Q: What is the target?

A: It is a Rieske (2Fe-2S) protein from Pseudonocardiaceae, possibly just one domain of it. The site under study combines a strand near its N-terminus with neighbouring loops. All structures and binding changes here are computed by a model that scores predicted interfaces, and none is measured.

Q: The target sequence is: MRQETNCVLRKSGRAMQEHTDGTAVPVAHEAELPQPGSFVTVDVAGAPLLVVRQDDGSIAVLSNVCRHRGARVELQPSGRRKMFSCPYHRWCYGRDGGIRSMPFDDGFIGVDRVDRSLLHRASTVRHGIVWTTTEPGTELDLDTDALAALDSTTLLHTSRTQLDHTLDDARATLPDGTSVNGLHITDSGSHLEVRTLWASGLRGETSELALWILVPAGAPATDHDAAEARWRSLTA

The starting design, an 81-residue minibinder, is: SDDKRNSFPAELEMRNPETGEMEVFYFRVNAVTLEILEILAPDGSPMTLEEWNELLDRYGFEPVGPSSDPDIVQEYRRIPR

Predicted complex (target, then binder):
Amino acid sequence: MRQETNCVLRKSGRAMQEHTDGTAVPVAHEAELPQPGSFVTVDVAGAPLLVVRQDDGSIAVLSNVCRHRGARVELQPSGRRKMFSCPYHRWCYGRDGGIRSMPFDDGFIGVDRVDRSLLHRASTVRHGIVWTTTEPGTELDLDTDALAALDSTTLLHTSRTQLDHTLDDARATLPDGTSVNGLHITDSGSHLEVRTLWASGLRGETSELALWILVPAGAPATDHDAAEARWRSLTA
Amino acid sequence: SDDKRNSFPAELEMRNPETGEMEVFYFRVNAVTLEILEILAPDGSPMTLEEWNELLDRYGFEPVGPSSDPDIVQEYRRIPR
């Protein structure tokens, strides 16, 4: 008789990693992370991520999933920390995700201690965007010509919001623009509006919208004013 | 106040014995207690924990003791008949 038959209730983060394997995914603008220990949390394709500026200036993309029981490690959308402490059982992780402290692990003295650091995703900064893949070593297939519009720009504003729309409905409301590598780029003349959208919710009933307002370096004050006015209109 | 931040999504795949198709159930689970907080059937409709347990019994599954795999919330074993 076939023993097939166990089924498991499993945390969804790992299943989503398999679903998005191999595709470069934009998760942040690098200027959102101005200092070592600066972070943002993002949910991308169902994967909870923690994006952190390192002491050496690099950016790490970490799974925001505690290695104890799978709670989110960082609950704030952004900020700066020396270490990340899971709020439930106080497992602590360094900025690189390295496990530093495991309180309530005392009952496992003598048990094989597999490295319990936060899981890393490969990350690369190109065109001011932090890109990640689910597998290390995956070559990024980026449209450099289309993304060159982002070069030599300054991040003026960013926002992240949850929309009460499915992903398809949210995409239908985007202004005219170019979709490239998971970014939707709208050229407003005075500035760029760069958006990402990801499905969220248990059934995909909501969406996660990220918005970056980028102004060309050296742009005149009138362009800055226009970008500022547009941003206030969009976030009001 | 922190319900979404105190929980995580989970899923379970099983074969429907009446249709033969693989179906996915979606769960929200308390991150501290591992209690099941919310269940969605494959068609997106809500299920109670009682309905879930009745489905498991109907499909011939029983819960198994704790797993050493930190990514598994609960494992179910087919009941020999």
């Amino acid at each position: 008789m076939r023993q097939e038959t166990n089924c498991v209730l499993r945390k969804s983060g790992r299943a989503m990693q398999e679903h998005t394997d191999g595709t470069a995914v934009p998760v942040a603008h690098e200027a959102e992370l101005p200092q070592p220990g600066s972070f943002v949390t993002v949910d991308v394709a169902g994967a909870p991520l923690l994006v952190v500026r390192q002491d050496d200036g690099s950016i790490a993309v970490l799974s925001n999933v505690c290695r104890h029981r799978g709670a989110r490690v960082e609950l704030q959308p952004s900020g700066r920390r020396k270490m990340f402490s899971c709020p439930y059982h106080r497992w602590c992780y360094g900025r690189d995700g390295g496990i530093r402290s495991m309180p309530f692990d005392d009952g496992f003295i003598g048990v094989d201690r597999v490295d319990r650091s936060l899981l890393h995703r490969a990350s690369t900064v190109r065109h001011g965007i932090v890109w990640t893949t689910t597998e290390p070593g995956t070559e990024l297939d980026l449209d450099t010509d289309a993304l060159a519009a982002l070069d030599s720009t300054t991040l003026l504003h960013t926002s992240r919001t949850q929309l009460d729309h499915t992903l398809d409905d949210a995409r239908a409301t985007l202004p005219d623009g170019t979709s490239v590598n998971g970014l939707h780029i709208t050229d407003s003349g005075s500035h760029l509006e760069v958006r990402t959208l990801w499905a969220s919710g248990l059934r995909g009933e909501t969406s996660e919208l990220a918005l970056w307002i980028l102004v060309p370096a050296g742009a005149p004050a009138t362009d800055h004013d226009a970008a500022e006015a547009r941003w206030r209109s969009l976030t009001a | 106040s922190d319900d979404k931040r105190n929980s995580f999504p989970a899923e379970l795949e099983m074969r429907n014995p009446e249709t033969g198709e693989m179906e996915v159930f979606y769960f929200r689970v308390n991150a501290v207690t591992l209690e099941i907080l919310e269940i969605l059937a494959p068609d997106g409709s809500p299920m109670t924990l009682e309905e879930w347990n009745e489905l498991l019994d109907r499909y011939g599954f029983e819960p198994v003791g704790p797993s050493s795999d930190p990514d598994i919330v609960q494992e179910y074993r087919r009941i020999p008949r």

The opening step makes A10G and E11D in the binder's first strand and L34I in a loop. What happens?

A: The starting design has no reliably predicted binding position, so the old residues have no contacts to assign. Predicted affinity stays about level. The variant cannot be placed reliably either, and the start remains the current lead.

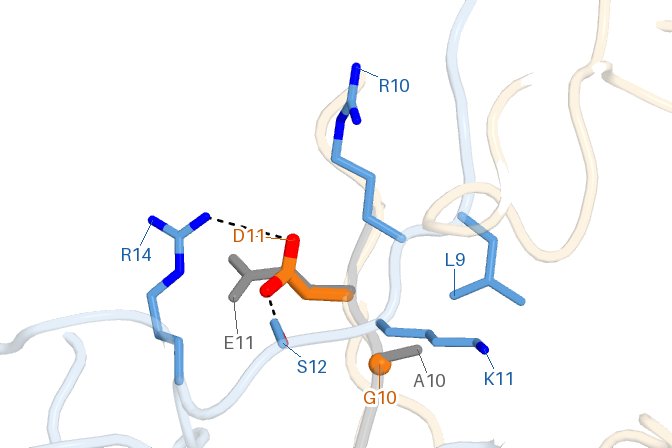
Binder substitutions E11D and A10G near target L9, R10, K11, S12 and R14, with the old binder laid onto the new pose, old side chains gray, new ones orange and target residues blue. Here and below, any dashes link polar atoms that lie close in one sampled model; some don't hold up in repeat predictions, and the text doesn't count them.

Q: What about K4V in the first helix, with S67G in a loop?

A: Neither old residue has a known partner. The variant ranks about the same and is set aside. Trading a charge for a small hydrophobic group and loosening a loop leaves the docking unresolved.

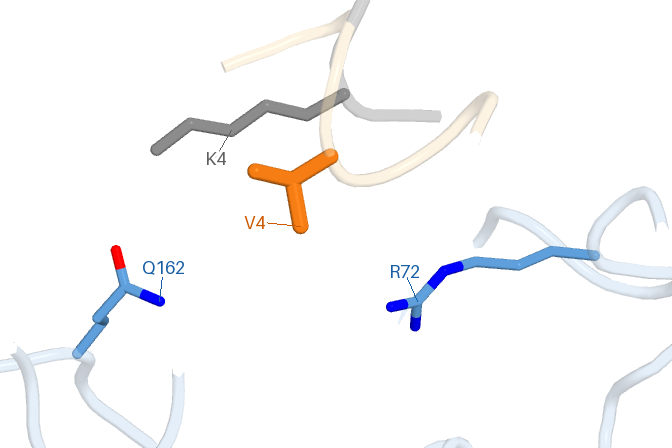
Binder substitution K4V with target R72 and Q162.

Q: And M14V, in the first strand?

A: Binder M14 also lacks a defined contact. By the score, the variant is neither superior nor inferior. Valine generally suits strands, but no dependable interface appears, and the start is kept.

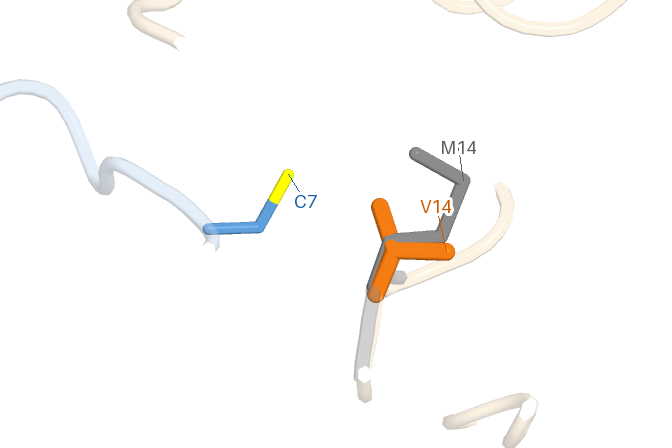
Binder substitution M14V with target C7.

Q: What does K4Y do alone?

A: It replaces the still unplaced binder K4 with an aromatic ring. This is expected neither to help nor to hurt. The binding position remains uncertain, and the current lead is unchanged.

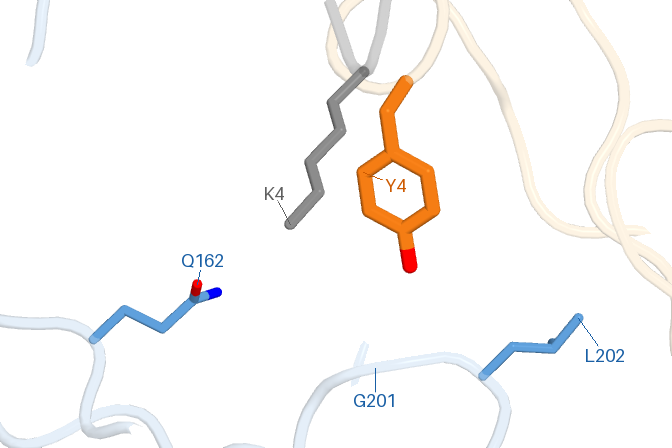
Binder substitution K4Y with target Q162, G201 and L202.

Q: Suppose K4Y comes with L12V in the first strand and Y26F in the second?

A: None of the three old residues has an established contact. Predicted affinity rises sharply, and this becomes the current lead. The binder now docks convincingly: its Y4 rests on target S200, G201 and L202, its V12 on target C7 and L9, and its F26 on target M16 and H19.

Valine may suit the strand's fit against the target, and losing the hydroxyl at 26 may favor a contact with methionine. K4Y was insufficient alone, so at least one of the other substitutions matters, but their shares cannot be separated.

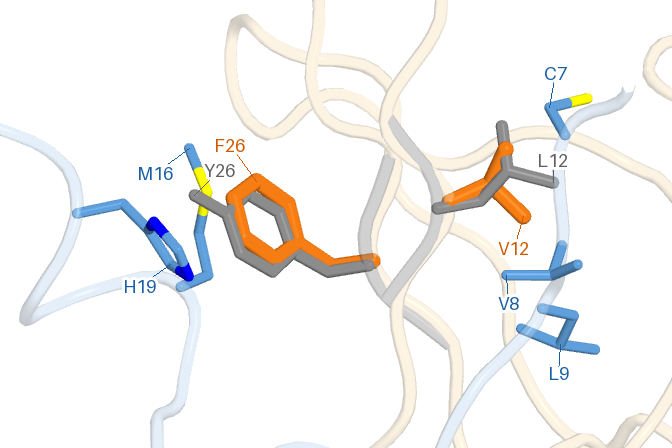
Binder substitutions L12V and Y26F near target C7, V8, L9, M16 and H19, with the old binder laid onto the new pose.

Q: How do Y4H, A41F and Q74V fare?

A: Binder Y4 lies on target S200 to L202, and the loop residue A41 grazes target M16. Binder Q74, in the fifth strand, packs against target L9 and shares a backbone hydrogen bond with it. The variant ranks far lower and is dropped. Its docking becomes uncertain. A smaller, more polar ring at 4 or crowding at 41 could be responsible, though no substitution is isolated.

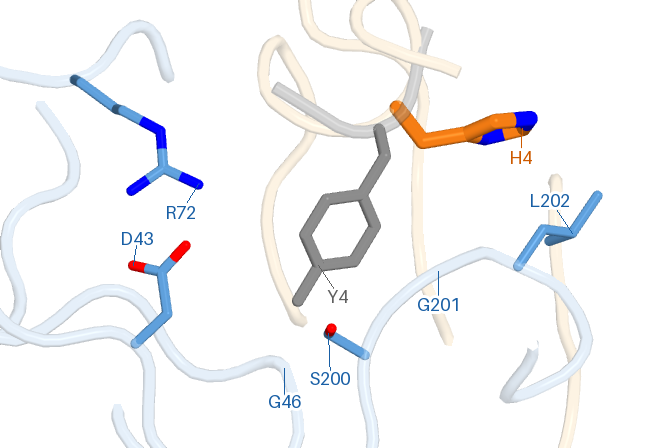
Binder substitution Y4H with target D43, G46, R72, S200, G201 and L202.

Q: What follows from F26S, A31L and L40Q?

A: Binder F26 covers target M16 and H19, and L40, in the third strand, also meets that methionine. Binder A31 sits in a loop, just within reach of target R69, G70 and A71. This is expected to be a much weaker binder, so the current lead stays. No reliable placement survives. Two hydrophobic partners of target M16 turn polar at once, a plausible cost, and leucine may be too large at 31.

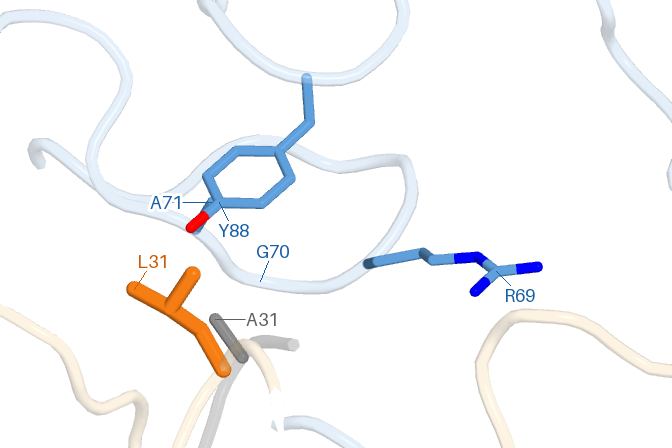
Binder substitution A31L with target R69, G70, A71 and Y88.

Q: What about E13R by itself?

A: Binder E13, in the first strand, makes only glancing contact with target C7 and V8. Predicted affinity falls, and the glutamate is kept. The new arginine lies close to target R14, so repulsion between positive charges is the likely reason.

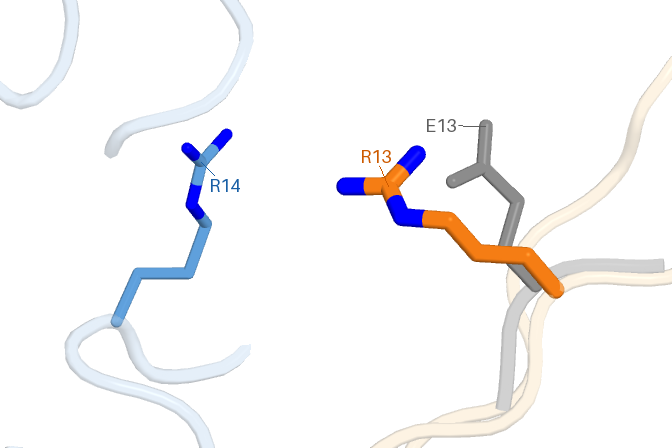
Binder substitution E13R with target R14.

Q: And V24R with F26L, both in the second strand?

A: Binder V24 skims target R14, while F26 lies against target M16 and H19. The pair is inferior by the score and is not carried forward. Binder R24 packs against target R14, again bringing like charges together. Binder L26 keeps target M16 but loses H19, and binder I36 loses target L9. Repulsion and reduced packing could both contribute.

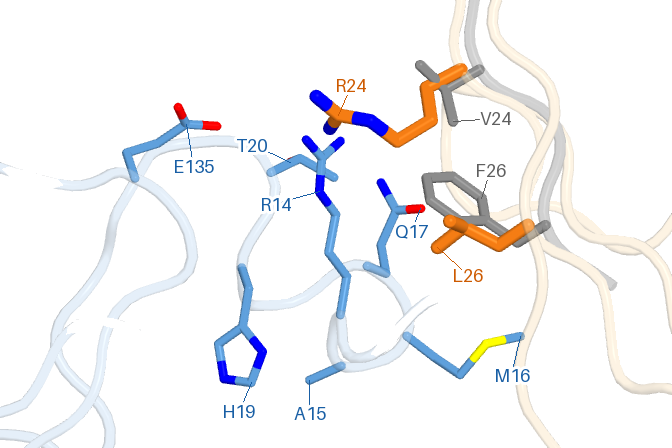
Binder substitutions F26L and V24R with target R14, A15, M16, Q17, H19, T20 and E135.

Q: How about A10T, R15K and R77Q?

A: In the binder's first strand, A10 packs against target L9 and R15 sits near the similarly charged target R2. Binder R77, in the fifth strand, brushes target N6. The combination is expected to hurt badly and is discarded. The model can no longer place the binder with confidence. Branched threonine may fit poorly against target L9, but the contacts do not settle the cause.

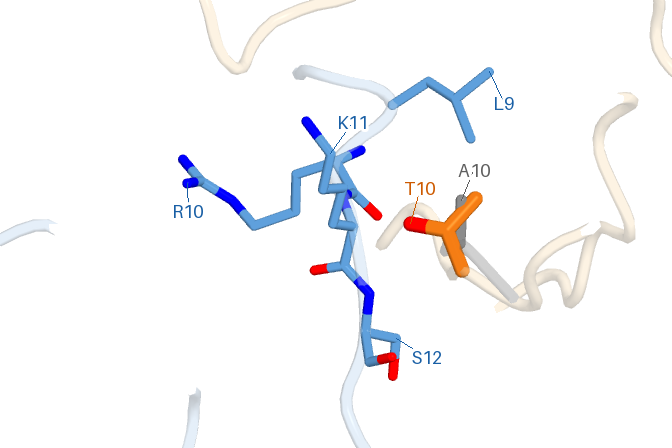
Binder substitution A10T near target L9, R10, K11 and S12, with the variant laid onto the earlier design's pose.

Q: What happens with A31L, L40M and R78Y?

A: Binder A31 lightly touches target R69 to A71, and L40 meets target M16. Binder R78, in the fifth strand, packs and forms a salt bridge with target E4, and makes a backbone hydrogen bond to target N6. Predicted affinity falls steeply, leaving the current lead in place. The docking is again unresolved. Tyrosine cannot supply the salt bridge, which may matter. Both variants carrying A31L fare poorly, but both also alter binder L40, so the blame stays open.

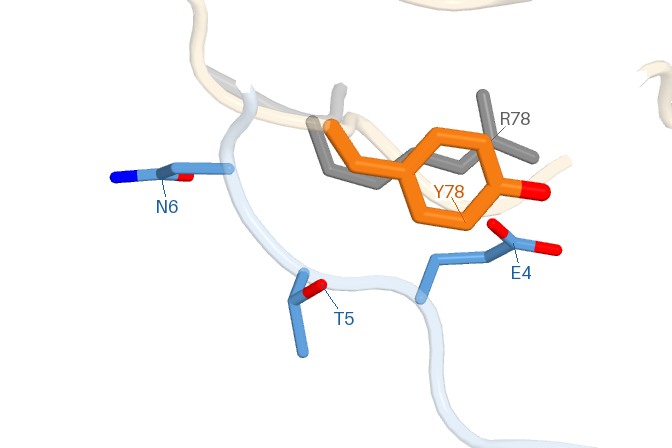
Binder substitution R78Y near target E4, T5 and N6, with the variant laid onto the earlier design's pose.

Q: What does V32F do?

A: Binder V32 is a loop residue with no consistent target partner. The variant ranks higher and becomes the current lead. The phenylalanine reaches target A71 and Y88, and neighbouring binder A31 now packs against target G70 and A71. This substitution earns the credit alone, probably because the ring spans a gap that valine cannot and helps seat the loop.

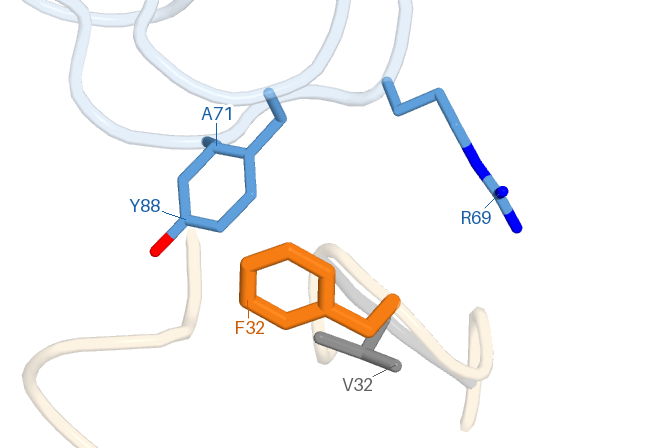
Binder substitution V32F with target R69, A71 and Y88.

Q: And R5Y in the first helix, with E38L in the third strand?

A: Binder R5 makes a backbone hydrogen bond to target R72, and E38 only grazes target L202. The result is expected to be a stronger binder, and both substitutions enter the current lead. Binder Y5 keeps the hydrogen bond and adds packing against target R72 and L75, while L38 lightly touches target M16 and L202. Binder Y4 gains a hydrogen bond to target D43 and contact with G46, although binder R28 now lies near the like-charged target R72.

Replacing a positive side chain beside an arginine with a ring that packs there plausibly helps, but a contribution from E38L cannot be excluded.

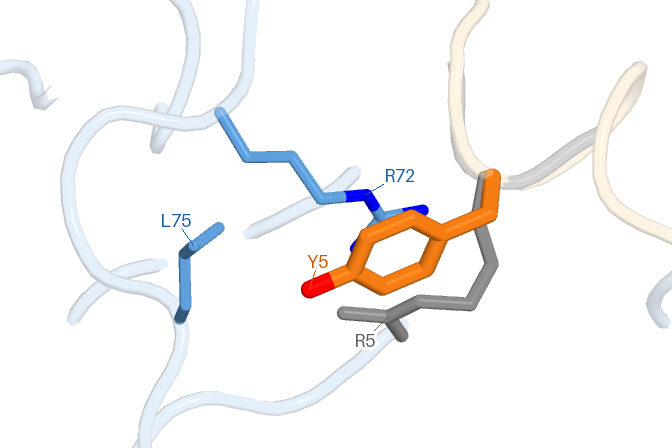
Binder substitution R5Y with target R72 and L75.

Q: What comes of E11L, V12I and Y76F?

A: Binder E11, in the first strand, pairs backbones with target R10, packs and hydrogen bonds with target S12, and forms a salt bridge with target R14. Binder V12 touches target C7 and L9. Binder Y76, in the fifth strand, pairs backbones with target C7 and packs against it. Predicted affinity hardly moves, so the current lead is retained.

Both backbone pairings persist, and binder I12 adds target V8. Binder L11 still touches target S12 but loses the side-chain hydrogen bond and salt bridge, and F76 stops packing against target C7. Also gone are binder E13's salt bridge with target R14, I36's contact with target L9 and R77's with target N6. The contacts do not fully explain the level outcome, though the preserved backbone pairing may cushion the losses.

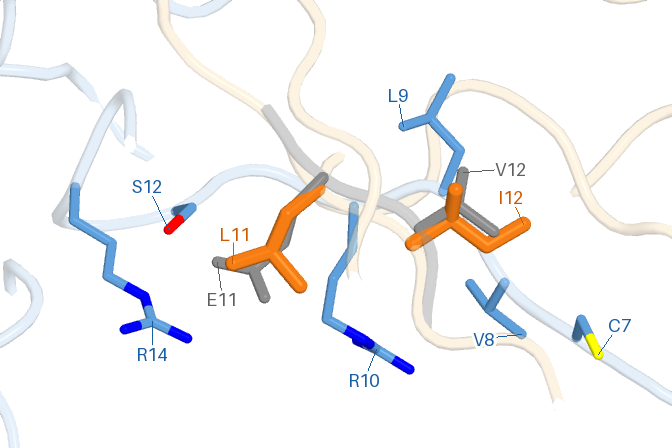
Binder substitutions E11L and V12I with target C7, V8, L9, R10, S12 and R14.

Q: What about Y4S, R28Q and S68F?

A: Binder Y4 hydrogen bonds to target D43 and covers G46 and S200 to L202. Binder R28, in the second strand, bonds to the backbone of target G46, packs against L202 and lies near R72. Binder S68, in a loop, meets target I109. The variant is far inferior by the score and is dropped.

Binder S4 keeps only target G201 and gains a backbone hydrogen bond to R72. Binder Q28 retains target G46 and L202, adds M16 and removes the like-charge pairing, while F68 scarcely reaches target I109. Binder V12 gains target V8, but E13 loses its salt bridge and I36 its packing. Losing the tyrosine's broad contact seems the likeliest cause, though it is not isolated.

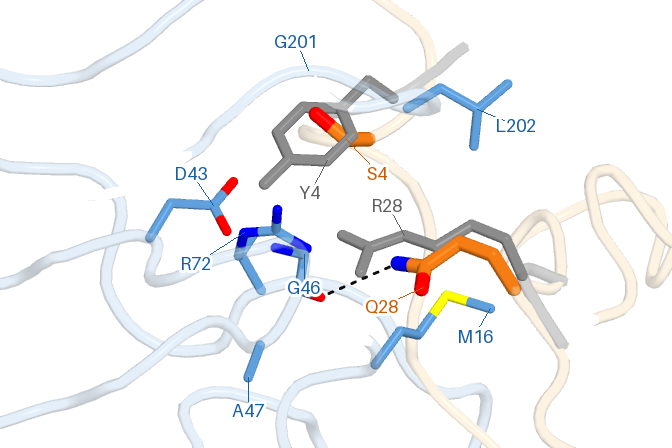
Binder substitutions Y4S and R28Q with target M16, D43, G46, A47, R72, G201 and L202.

Q: Which design is best overall?

A: The one carrying K4Y, R5Y, L12V, Y26F, V32F and E38L. It ranks far higher than the start and has a confidently predicted interface.

Its sequence is: SDDYYNSFPAEVEMRNPETGEMEVFFFRVNAFTLEILLILAPDGSPMTLEEWNELLDRYGFEPVGPSSDPDIVQEYRRIPR

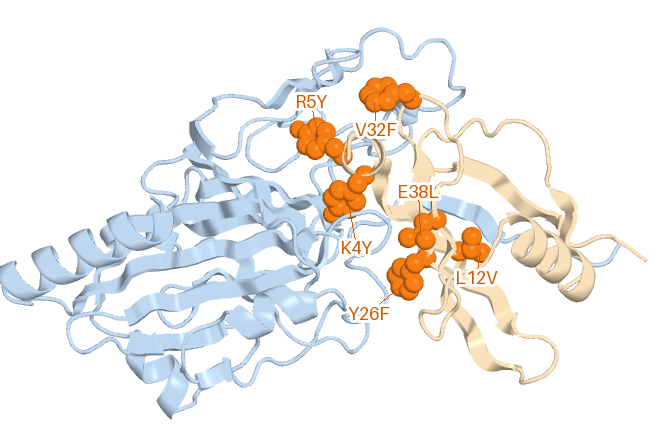
The whole final complex, with the target pale blue, the binder pale orange and side chains that differ from the start as orange spheres.

Q: What does this target want from a binder?

A: The predictions favor backbone pairing along its N-terminal strand. Binder P9 and E11 bond to target S12 and R10, while binder D71, V73, Q74 and Y76 bond to target K11, L9 and C7. Compact hydrophobic side chains at binder 10 and 12 sit against target L9.

Around that core, they favor aromatic rings: binder Y4 by target D43 and S200 to L202, Y5 on target R72 and L75, F26 on target M16, and F32 on target A71 and Y88. Only the gain from F32 is shown in isolation. Acidic side chains suit the target's arginines, with binder E11 and E13 facing R14, D69 facing R116, and D71 facing R67 and R116, although the charge at 11 appears dispensable in one combination.

The predictions argue against positive charge near target R14, most clearly at binder 13. More tentatively, since these come from combined substitutions, they discourage shrinking the rings at 4 and 26, enlarging A31, replacing L40 or removing R78 from beside target E4.